Ranking nanobody variants against a Streptomyces cobalamin-dependent protein

The target is a cobalamin-dependent protein from Streptomyces, or possibly one domain of it.

Target sequence: MSSYSVQSVRADRPEAPEPLAHTSVERGGHHVLVSSVSSDSHTWNLVFLQLLLEEMGHEVTNIGSCVPDDLLIEECRRLRPELVVISSVNGHGALDGARAVRRLRDEPDLRDLRIVIGGKLGVRGAEAGTYGPELMSAGFDAVFEDAAGVAEFRRYLTQAPRQALTAVGAR

Starting nanobody, numbered sequentially along the chain: QLQLVESGGGLVQAGGSMRLSCAASGSIIFEFSGWHRQAPGKQRELVAAILEEGGYYDDSVKGRFTISRDNTKNTVYLQMNSLKVEDTAVYYCARVVDRNGLSYIYWGQGTQVTVSS

The two are predicted to dock like this:
């Protein structure tokens, strides 16, 4: 299974490391699952998203890089997150993401999950936003491409997740 | 081992400008560099970040703040223009490196920025 760790060190301060990422689930708020796609081994984008979400008060489970579709499905079923965030920066995210979300939408118990995707999703050069329609058609609730997509994602989260996504005990 | 040294903070009048710097010791290549701030009584929040495909900016600072990097000095900057009282906060540099299958977040010591009306 994929695993992931985050350590935080402050300059000129006592050098106690920050707790590992999975301990952040104790913060309260909405539970967010952060995942890569199967072909993407990058981790910095997942750490960035985890930090952003935690600063906003959310509980984050980061399942790491190179996540196969079957593992993503298993973790969604086990954790019942209120939001699934898929992030990819290797240029294959549109293809891999579309496949993954179709699999999730095909599962009756996961069909209503709120699922979004962001990052550098293809290799079409400076044509940011060109993957949005096809990914929405594949089953994503929102698509956040490139650096501009980060601000849109933060606004999306600030407007509060839909109450119908999940509630404690409704899974 | 790795040290981040922040500089440039202080007192400034509303409408003024200020530039923060965050220099890293050594020659480590960072995957991510950003600035966070924490105002009194509020949660720390990401303000700006350098991403591979451009910069991220929080909506409250977009158009006024600019993040930039000088790789020859291993330094990231935050240029803050048209400052408002609401920008008063402690500003923290955060930089991330991936090493040996782990991601490490390094934080600066924090730099007070005070904007007076």
């Amino acid at each position: 299974m994929s695993s992931y760790s985050v350590q935080s060190v402050r300059a000129d301060r006592p050098e106690a490391p920050e707790p590992l990422a999975h301990t952040s689930v104790e913060r309260g708020g909405h539970h967010v699952l952060v995942s890569s796609v199967s072909s993407d081994s990058h981790t910095w984008n997942l750490v960035f998203l985890q930090l952003l979400l935690e600063e906003m008060g959310h509980e984050v489970t980061n399942i790491g890089s190179c996540v196969p579709d079957d593992l993503l499905i298993e973790e969604c079923r086990r954790l019942r997150p209120e939001l699934v965030v898929i992030s990819s920066v290797n240029g294959h995210g549109a293809l891999d993401g579309a496949r993954a979300v179709r699999r999730l939408r095909d599962e009756p118990d996961l069909r209503d999950l709120r699922i979004v995707i962001g990052g550098k999703l293809g290799v079409r050069g400076a044509e940011a936003g060109t993957y949005g329609p096809e990914l929405m058609s594949a089953g994503f609730d929102a698509v956040f491409e490139d650096a501009a997509g980060v601000a849109e994602f933060r606004r999306y989260l600030t407007q509060a997740p839909r109450q119908a996504l999940t509630a404690v005990g409704a899974r | 081992q790795l040290q981040l040294v922040e500089s440039g903070g202080g007192l400034v009048q509303a409408g003024g400008s200020m530039r923060l710097s965050c220099a890293a010791s050594g020659s480590i290549i960072f995957e991510f560099s950003g600035w966070h701030r924490q105002a009194p009584g509020k949660q720390r929040e990401l303000v700006a970040a350098i991403l591979e495909e451009g910069g991220y900016y929080d909506d409250s600072v977009k158009g006024r703040f600019t993040i930039s990097r000088d790789n020859t000095k291993n330094t990231v900057y935050l240029q803050m223009n048209s400052l408002k009282v609401e920008d008063t906060a402690v500003y923290y540099c955060a930089r991330v490196v991936d090493r040996n299958g782990l991601s490490y977040i390094y934080w600066g010591q924090g730099t007070q920025v005070t904007v007076s009306s």

Every structure and outcome described here comes from a model's prediction, and none from an experiment.

The first round makes a swap in the binder's CDR3 loop, Ser103 to Phe, and the predicted outcome for binding is a decline. The serine hydrogen-bonds to the target's Thr43 and rests against its Val47. Phenylalanine replaces that small hydroxyl with a bulky ring, and the model can no longer place the binder reliably. The starting design remains the incumbent, the best design so far.

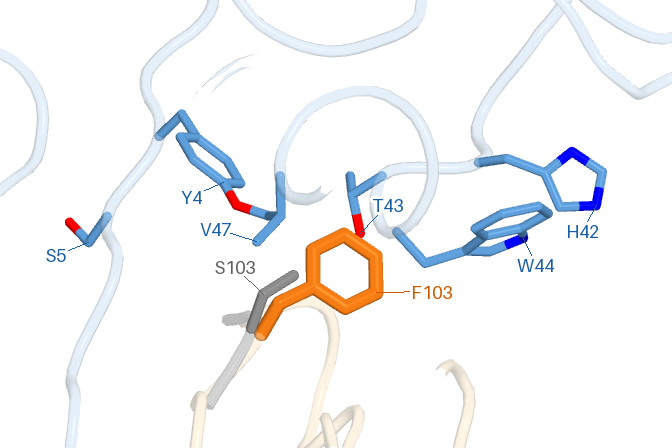
Binder Ser103 to Phe, overlaid on the earlier pose, with the old side chain gray, the new one orange, and target residues including Thr43, Trp44 and Val47 blue. Dashes in these pictures mark polar contacts in a single prediction; the text goes by what most predictions agree on, which may be fewer bonds.

What the binder's Ser103 to Val variant is predicted to do to binding, relative to the incumbent, is reduce it. Valine is much closer to serine in size and might seem a good neighbor for the target's Val47, but its branched side chain cannot hydrogen-bond to Thr43. No dependable pose emerges, so blaming the lost hydroxyl is an inference.

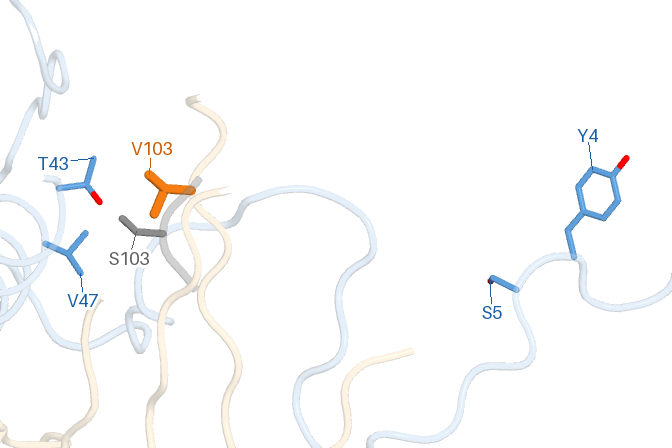
Binder Ser103 to Val, with the target's Tyr4, Ser5, Thr43 and Val47.

The computed affinity of the binder's Asp98 to Ser variant comes out behind the incumbent's. This CDR3 aspartate hydrogen-bonds to the target's Thr43 and to the backbone of Trp44, and also leans on that tryptophan. Serine is still polar, but it is shorter and uncharged, and may not reach the same partners. The variant's placement is uncertain.

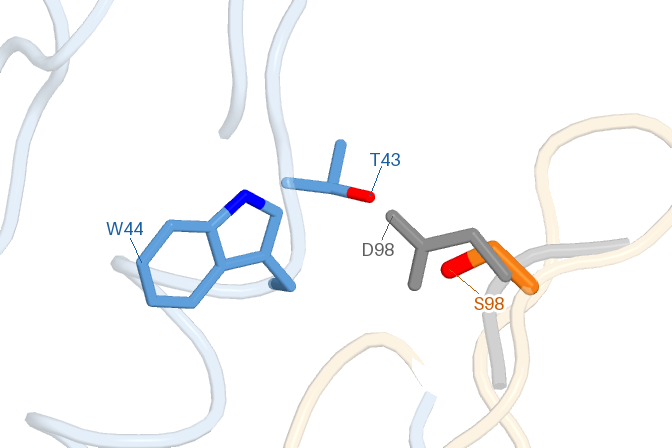
Binder Asp98 to Ser, overlaid on the earlier pose beside the target's Thr43 and Trp44.

Per the model, swapping the binder's Ser103 to Trp probably impairs recognition of the target. The largest side chain now stands where a very small one meets the target's Thr43 and Val47. Crowding and the loss of serine's hydrogen bond are both plausible causes, though there is no trustworthy pose to tell them apart.

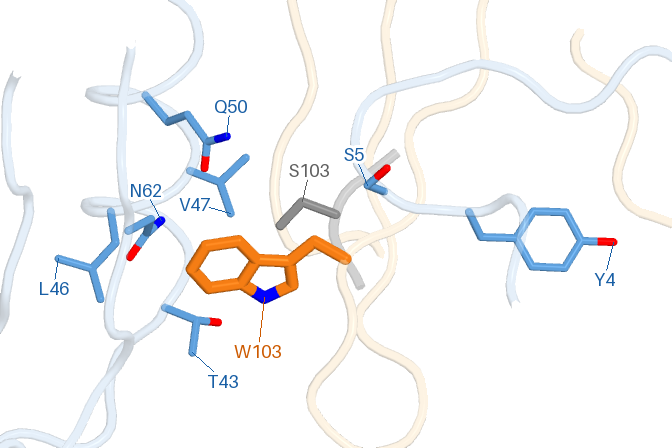
Binder Ser103 to Trp, with target residues including Thr43, Leu46, Val47 and Gln50.

Introducing Tyr56 to Arg in the binder's CDR2 is expected to lower binding. The tyrosine lies against Val150 and Ala151 on a target helix and hydrogen-bonds to the target's Arg154. With arginine, the model finds no convincing arrangement. A flexible, charged side chain is probably a poor substitute for a ring that covers a nonpolar patch.

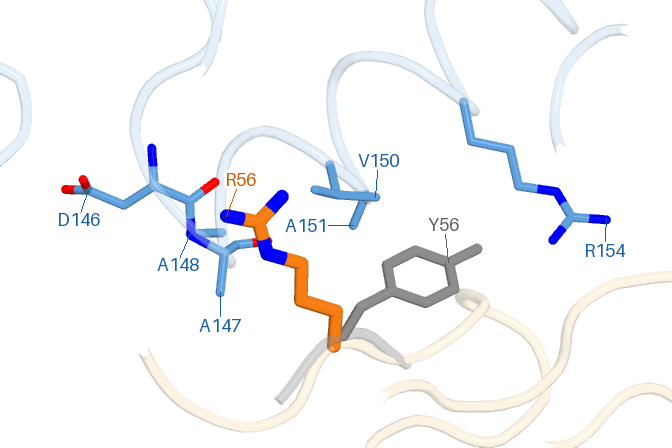
Binder Tyr56 to Arg, overlaid on the earlier pose near the target's Val150, Ala151 and Arg154.

Next, the binder's Ser103 to Tyr variant versus the incumbent: the variant is predicted to bind more weakly. Tyrosine has a hydroxyl, but carries it at the far end of a ring, presumably too far out to reproduce serine's bond to the target's Thr43. The pose is again unresolved.

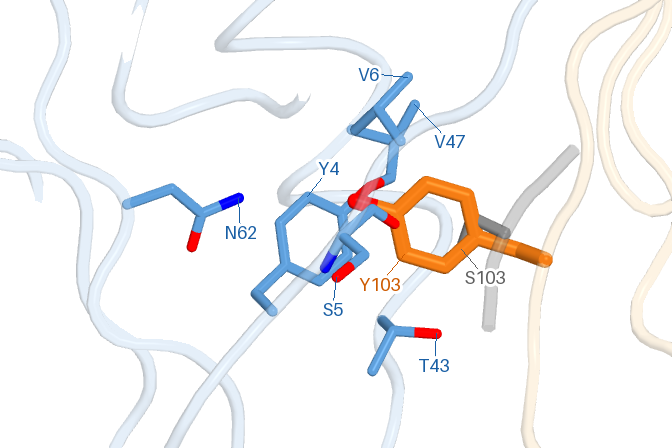
Binder Ser103 to Tyr, overlaid on the earlier pose near the target's Tyr4, Thr43 and Val47.

The following round changes the binder's Tyr104 to Met, and the modelled outcome is a decline in binding. This CDR3 tyrosine has no consistent contact with the target, and the variant cannot be placed with confidence, so contacts do not explain the result. The starting design is still the incumbent.

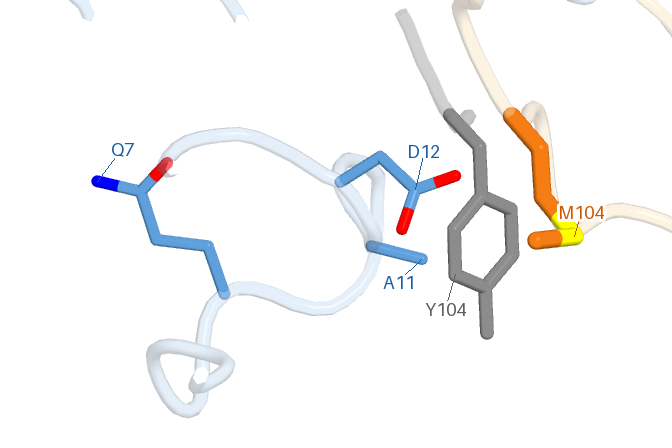
Binder Tyr104 to Met, with the target's Gln7, Ala11 and Asp12.

What the binder's Tyr57 to Val swap does to predicted binding is improve it greatly. The tyrosine, in CDR2, only grazes the target's Ala151, and valine makes no lasting contact at all. The binder shifts its pose, however, and its Glu53 comes to rest against the target's Asp146. Removing the ring may let the nanobody settle better, though the local contacts do not show why. This variant becomes the incumbent.

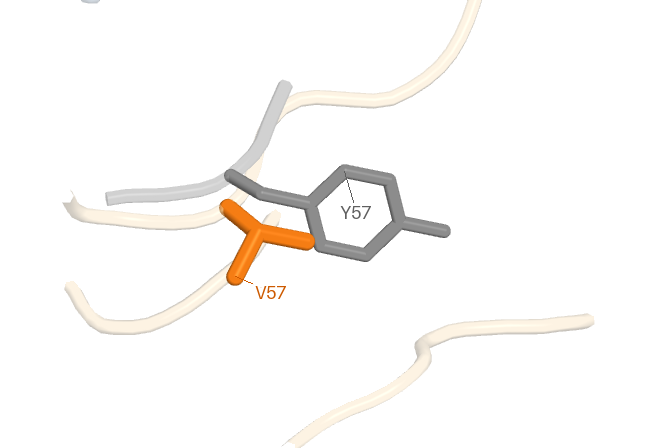
Binder Tyr57 to Val, with no target residue close enough to be drawn.

Set against the new incumbent, the predicted affinity of the binder's Leu51 to Val variant comes out far behind. In the incumbent, this CDR2 leucine nestles against the target's Trp44 and Ala147. Valine is also hydrophobic but is a carbon shorter and branches earlier, and the variant has no reliable pose. The position appears to need reach as well as a nonpolar surface.

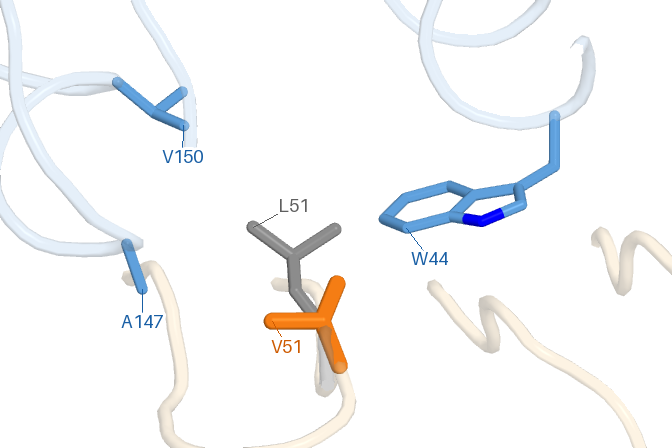
Binder Leu51 to Val, overlaid on the earlier pose with the target's Trp44, Ala147 and Val150.

Per the model, changing the binder's Glu53 to Asp probably leaves recognition of the target intact. The CDR2 glutamate touches the target's Asp146, and the shorter aspartate puts its own negative charge close to that same residue. Both versions set an acid beside an acid, which may be why little changes. The incumbent keeps Glu53.

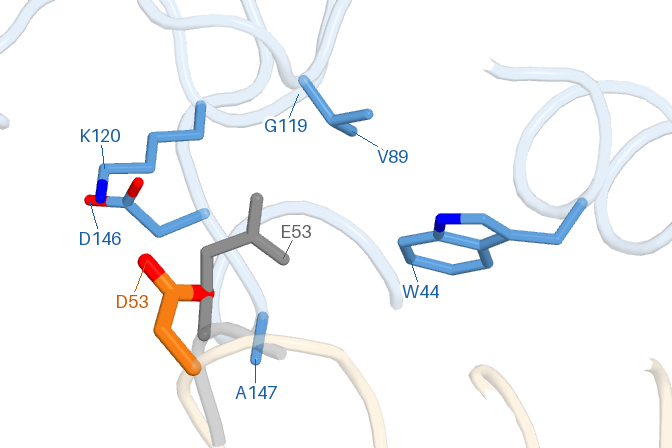
Binder Glu53 to Asp, with target residues including Lys120, Asp146 and Ala147.

Introducing Asp98 to Lys in the binder is expected to lower binding sharply. In the current pose, the aspartate hydrogen-bonds to the target's backbone at Thr43 and Trp44 and to the Thr43 side chain, fitting closely against both residues. A carboxylate is well suited to accepting such bonds, whereas lysine is a long, positive donor. The model cannot settle on a complex for it.

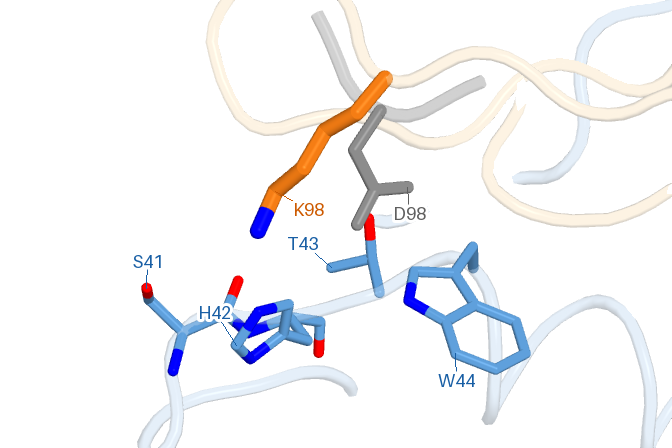
Binder Asp98 to Lys, overlaid on the earlier pose with the target's Ser41, His42, Thr43 and Trp44.

Now the binder's Tyr56 to Glu variant versus the incumbent: the variant is computed to bind far more weakly. Glutamate could in principle pair with the target's Arg154, but it gives up the ring that covers Val150 and Ala151, and no credible pose results. Since both charges fare badly here, the likely requirement is tyrosine's combination of a flat surface and a polar tip.

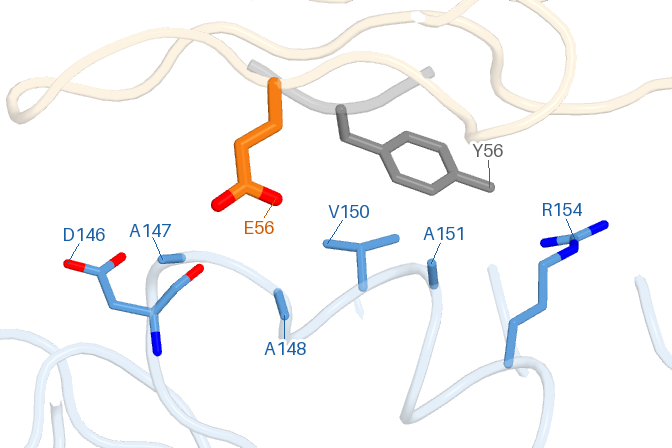
Binder Tyr56 to Glu, with target residues including Val150, Ala151 and Arg154.

Another swap is made in the binder's CDR2, Asp58 to Leu, and the predicted outcome for binding is an improvement. The aspartate forms a salt bridge with the target's Arg154, while leucine packs against that arginine, whose long stem offers some nonpolar surface. Meanwhile Glu45, in the binder's framework, picks up a salt bridge to Arg154.

There are losses too: binder Leu46 gives up its backbone hydrogen bond to Arg154, and binder Glu53 and Tyr92 part from the target's Asp146 and Pro17, respectively. The trade may pay because the arginine gains packing and still has an acidic partner. Leu58 joins Val57 in the incumbent.

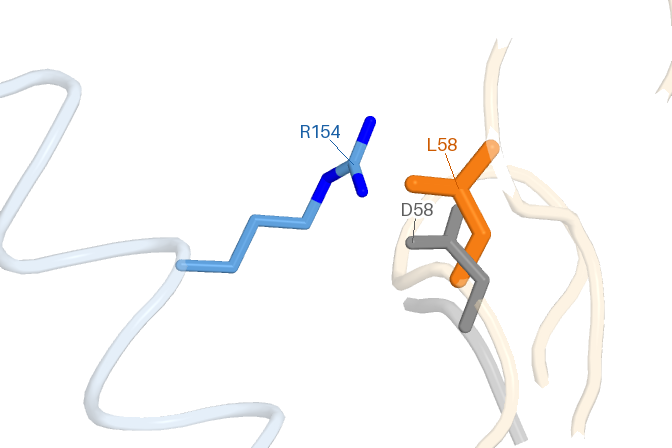
Binder Asp58 to Leu, beside the target's Arg154.

What the binder's Asp98 to Met variant does to modelled binding is reduce it severely. Methionine could offer a greasy surface to the target's Trp44, but it cannot replace aspartate's hydrogen bonds to Thr43 and Trp44, and its pose is left in doubt. Taken with serine and lysine, this suggests that the site needs a short side chain with a carboxylate.

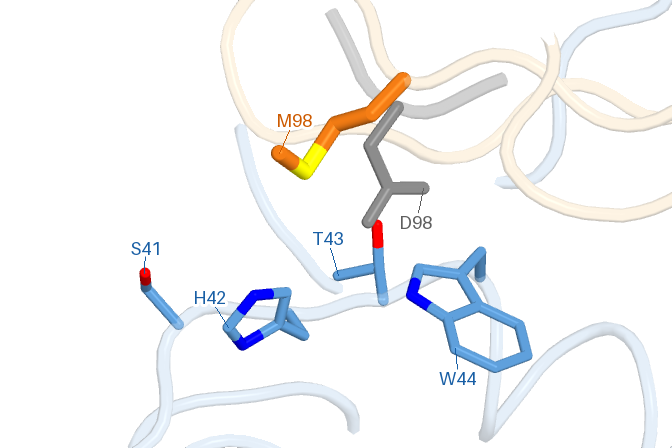
Binder Asp98 to Met, overlaid on the earlier pose near the target's His42, Thr43 and Trp44.

The computed affinity of the binder's Ser103 to His variant comes out far behind the incumbent's. By this round the serine hydrogen-bonds to the backbone of the target's Thr43 and Trp44 as well as to the Thr43 side chain, while tucked against Thr43 and Val47. Histidine can form hydrogen bonds too, yet yields no secure pose. Polarity seems to help here only in a compact side chain.

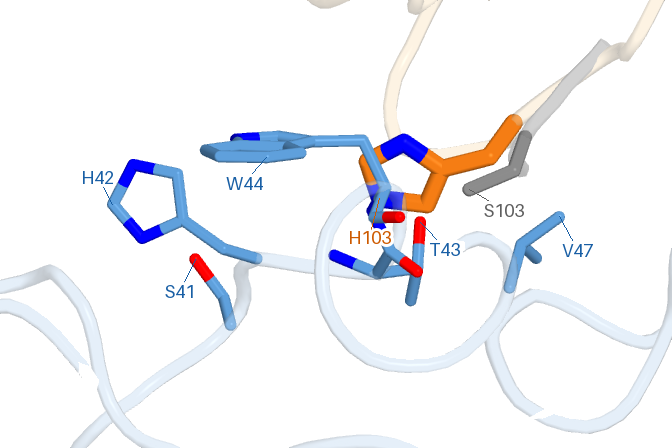
Binder Ser103 to His, overlaid on the earlier pose near the target's Thr43, Trp44 and Val47.

Per the model, swapping the binder's Ile105 to Arg probably impairs recognition of the target, and by a wide margin. This CDR3 isoleucine sits against the target's Val47, on a hydrophobic stretch of helix. Arginine would bring a charge onto that surface, which is usually costly, though the variant's placement is too uncertain to confirm it.

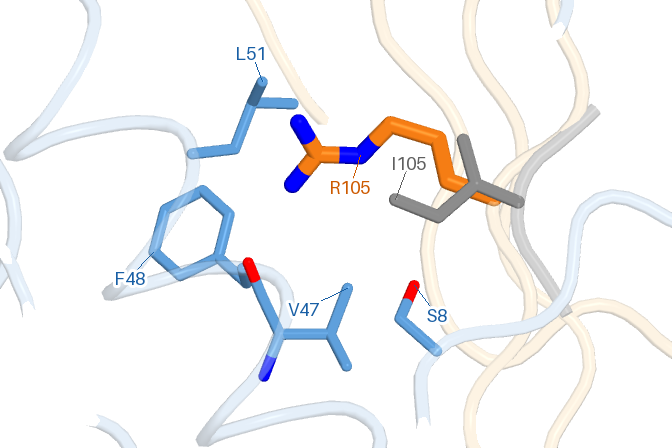
Binder Ile105 to Arg, overlaid on the earlier pose with the target's Ser8, Val47, Phe48 and Leu51.

Introducing Phe32 to Tyr in the binder's CDR1 is expected to raise binding. Either ring lies against the target's Phe48, and the new hydroxyl has no evident partner. The differences appear elsewhere: binder Gln43 gains a hydrogen bond to the backbone of target Glu55, binder Glu53 moves from target Lys120 to Asp146 and Ala147, and binder Leu51 loses touch with Ala147. The benefit may come from these adjustments around a preserved aromatic contact. Tyr32 is carried forward with Val57 and Leu58.

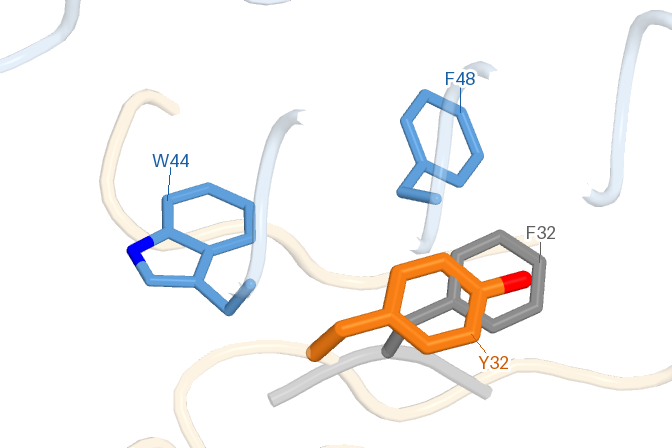
Binder Phe32 to Tyr, with the target's Trp44 and Phe48.

So, the binder's Ile105 to Trp variant versus the incumbent: the variant is predicted to bind far more weakly. The isoleucine now only brushes the target's Val9 and Leu51, whereas tryptophan presses against its Val47, Phe48 and Leu51. But the pose shifts. Although binder Leu51 regains target Ala147, the binder's His36, Arg44 and Glu53 lose their packing against the target's Leu51, Glu55 and Asp146, respectively. As perhaps with arginine, a larger side chain seems to disturb the wider fit, and the swap is dropped.

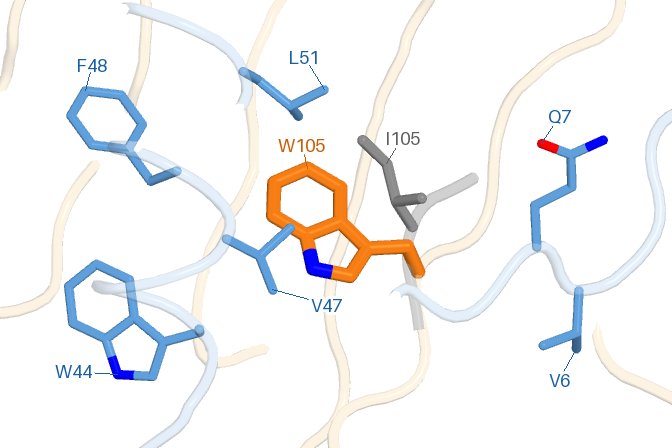
Binder Ile105 to Trp, with target residues including Val47, Phe48 and Leu51.

The best design overall combines Tyr57 to Val, Asp58 to Leu and Phe32 to Tyr. It ranks far above the start in predicted binding, and its interface is modelled with confidence.

Final sequence: QLQLVESGGGLVQAGGSMRLSCAASGSIIFEYSGWHRQAPGKQRELVAAILEEGGYVLDSVKGRFTISRDNTKNTVYLQMNSLKVEDTAVYYCARVVDRNGLSYIYWGQGTQVTVSS

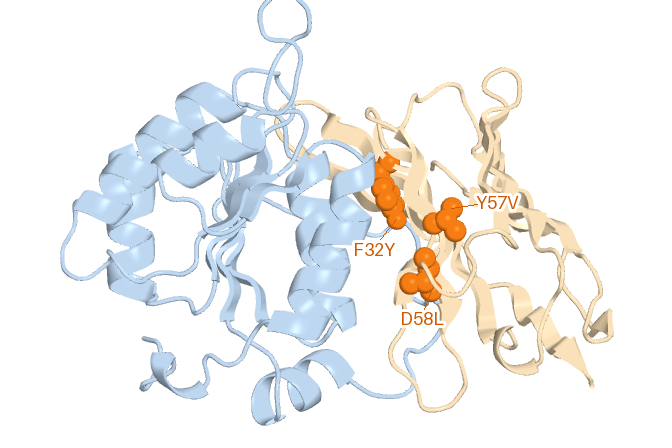
The whole final complex, with the target pale blue, the binder pale orange, and side chains that differ from the start as orange spheres.

Against this target, the predictions favor short, precisely placed polar side chains facing its Thr43 and Trp44. The binder's Asp98 and Ser103 fill that role, and every replacement tried at either position does worse. Along the target's hydrophobic helix, they favor an aromatic ring at binder position 32 against Phe48, with tyrosine ahead of phenylalanine, and leucine over valine at binder position 51 against Trp44 and Phe48. Binder position 105 does better with isoleucine than with the larger residues tried.

On the target helix bearing Val150, Ala151 and Arg154, the favored binder residues are tyrosine at 56 and leucine at 58, with a small valine between them. The framework contributes as well, though no swap tests it: binder His36 and Trp107 cover target Leu51, binder His36, Gln43, Arg44 and Leu46 engage target Glu55, and binder Asp59 pairs with target Arg155.

In the binder, the predictions argue against charge at 56, bulk at 103 or 105, and giving up Asp98 or Tyr104. They also caution against judging a swap by its own contacts alone, since Trp105 adds packing and falls far behind, while Val57 holds no steady contact and comes out far ahead.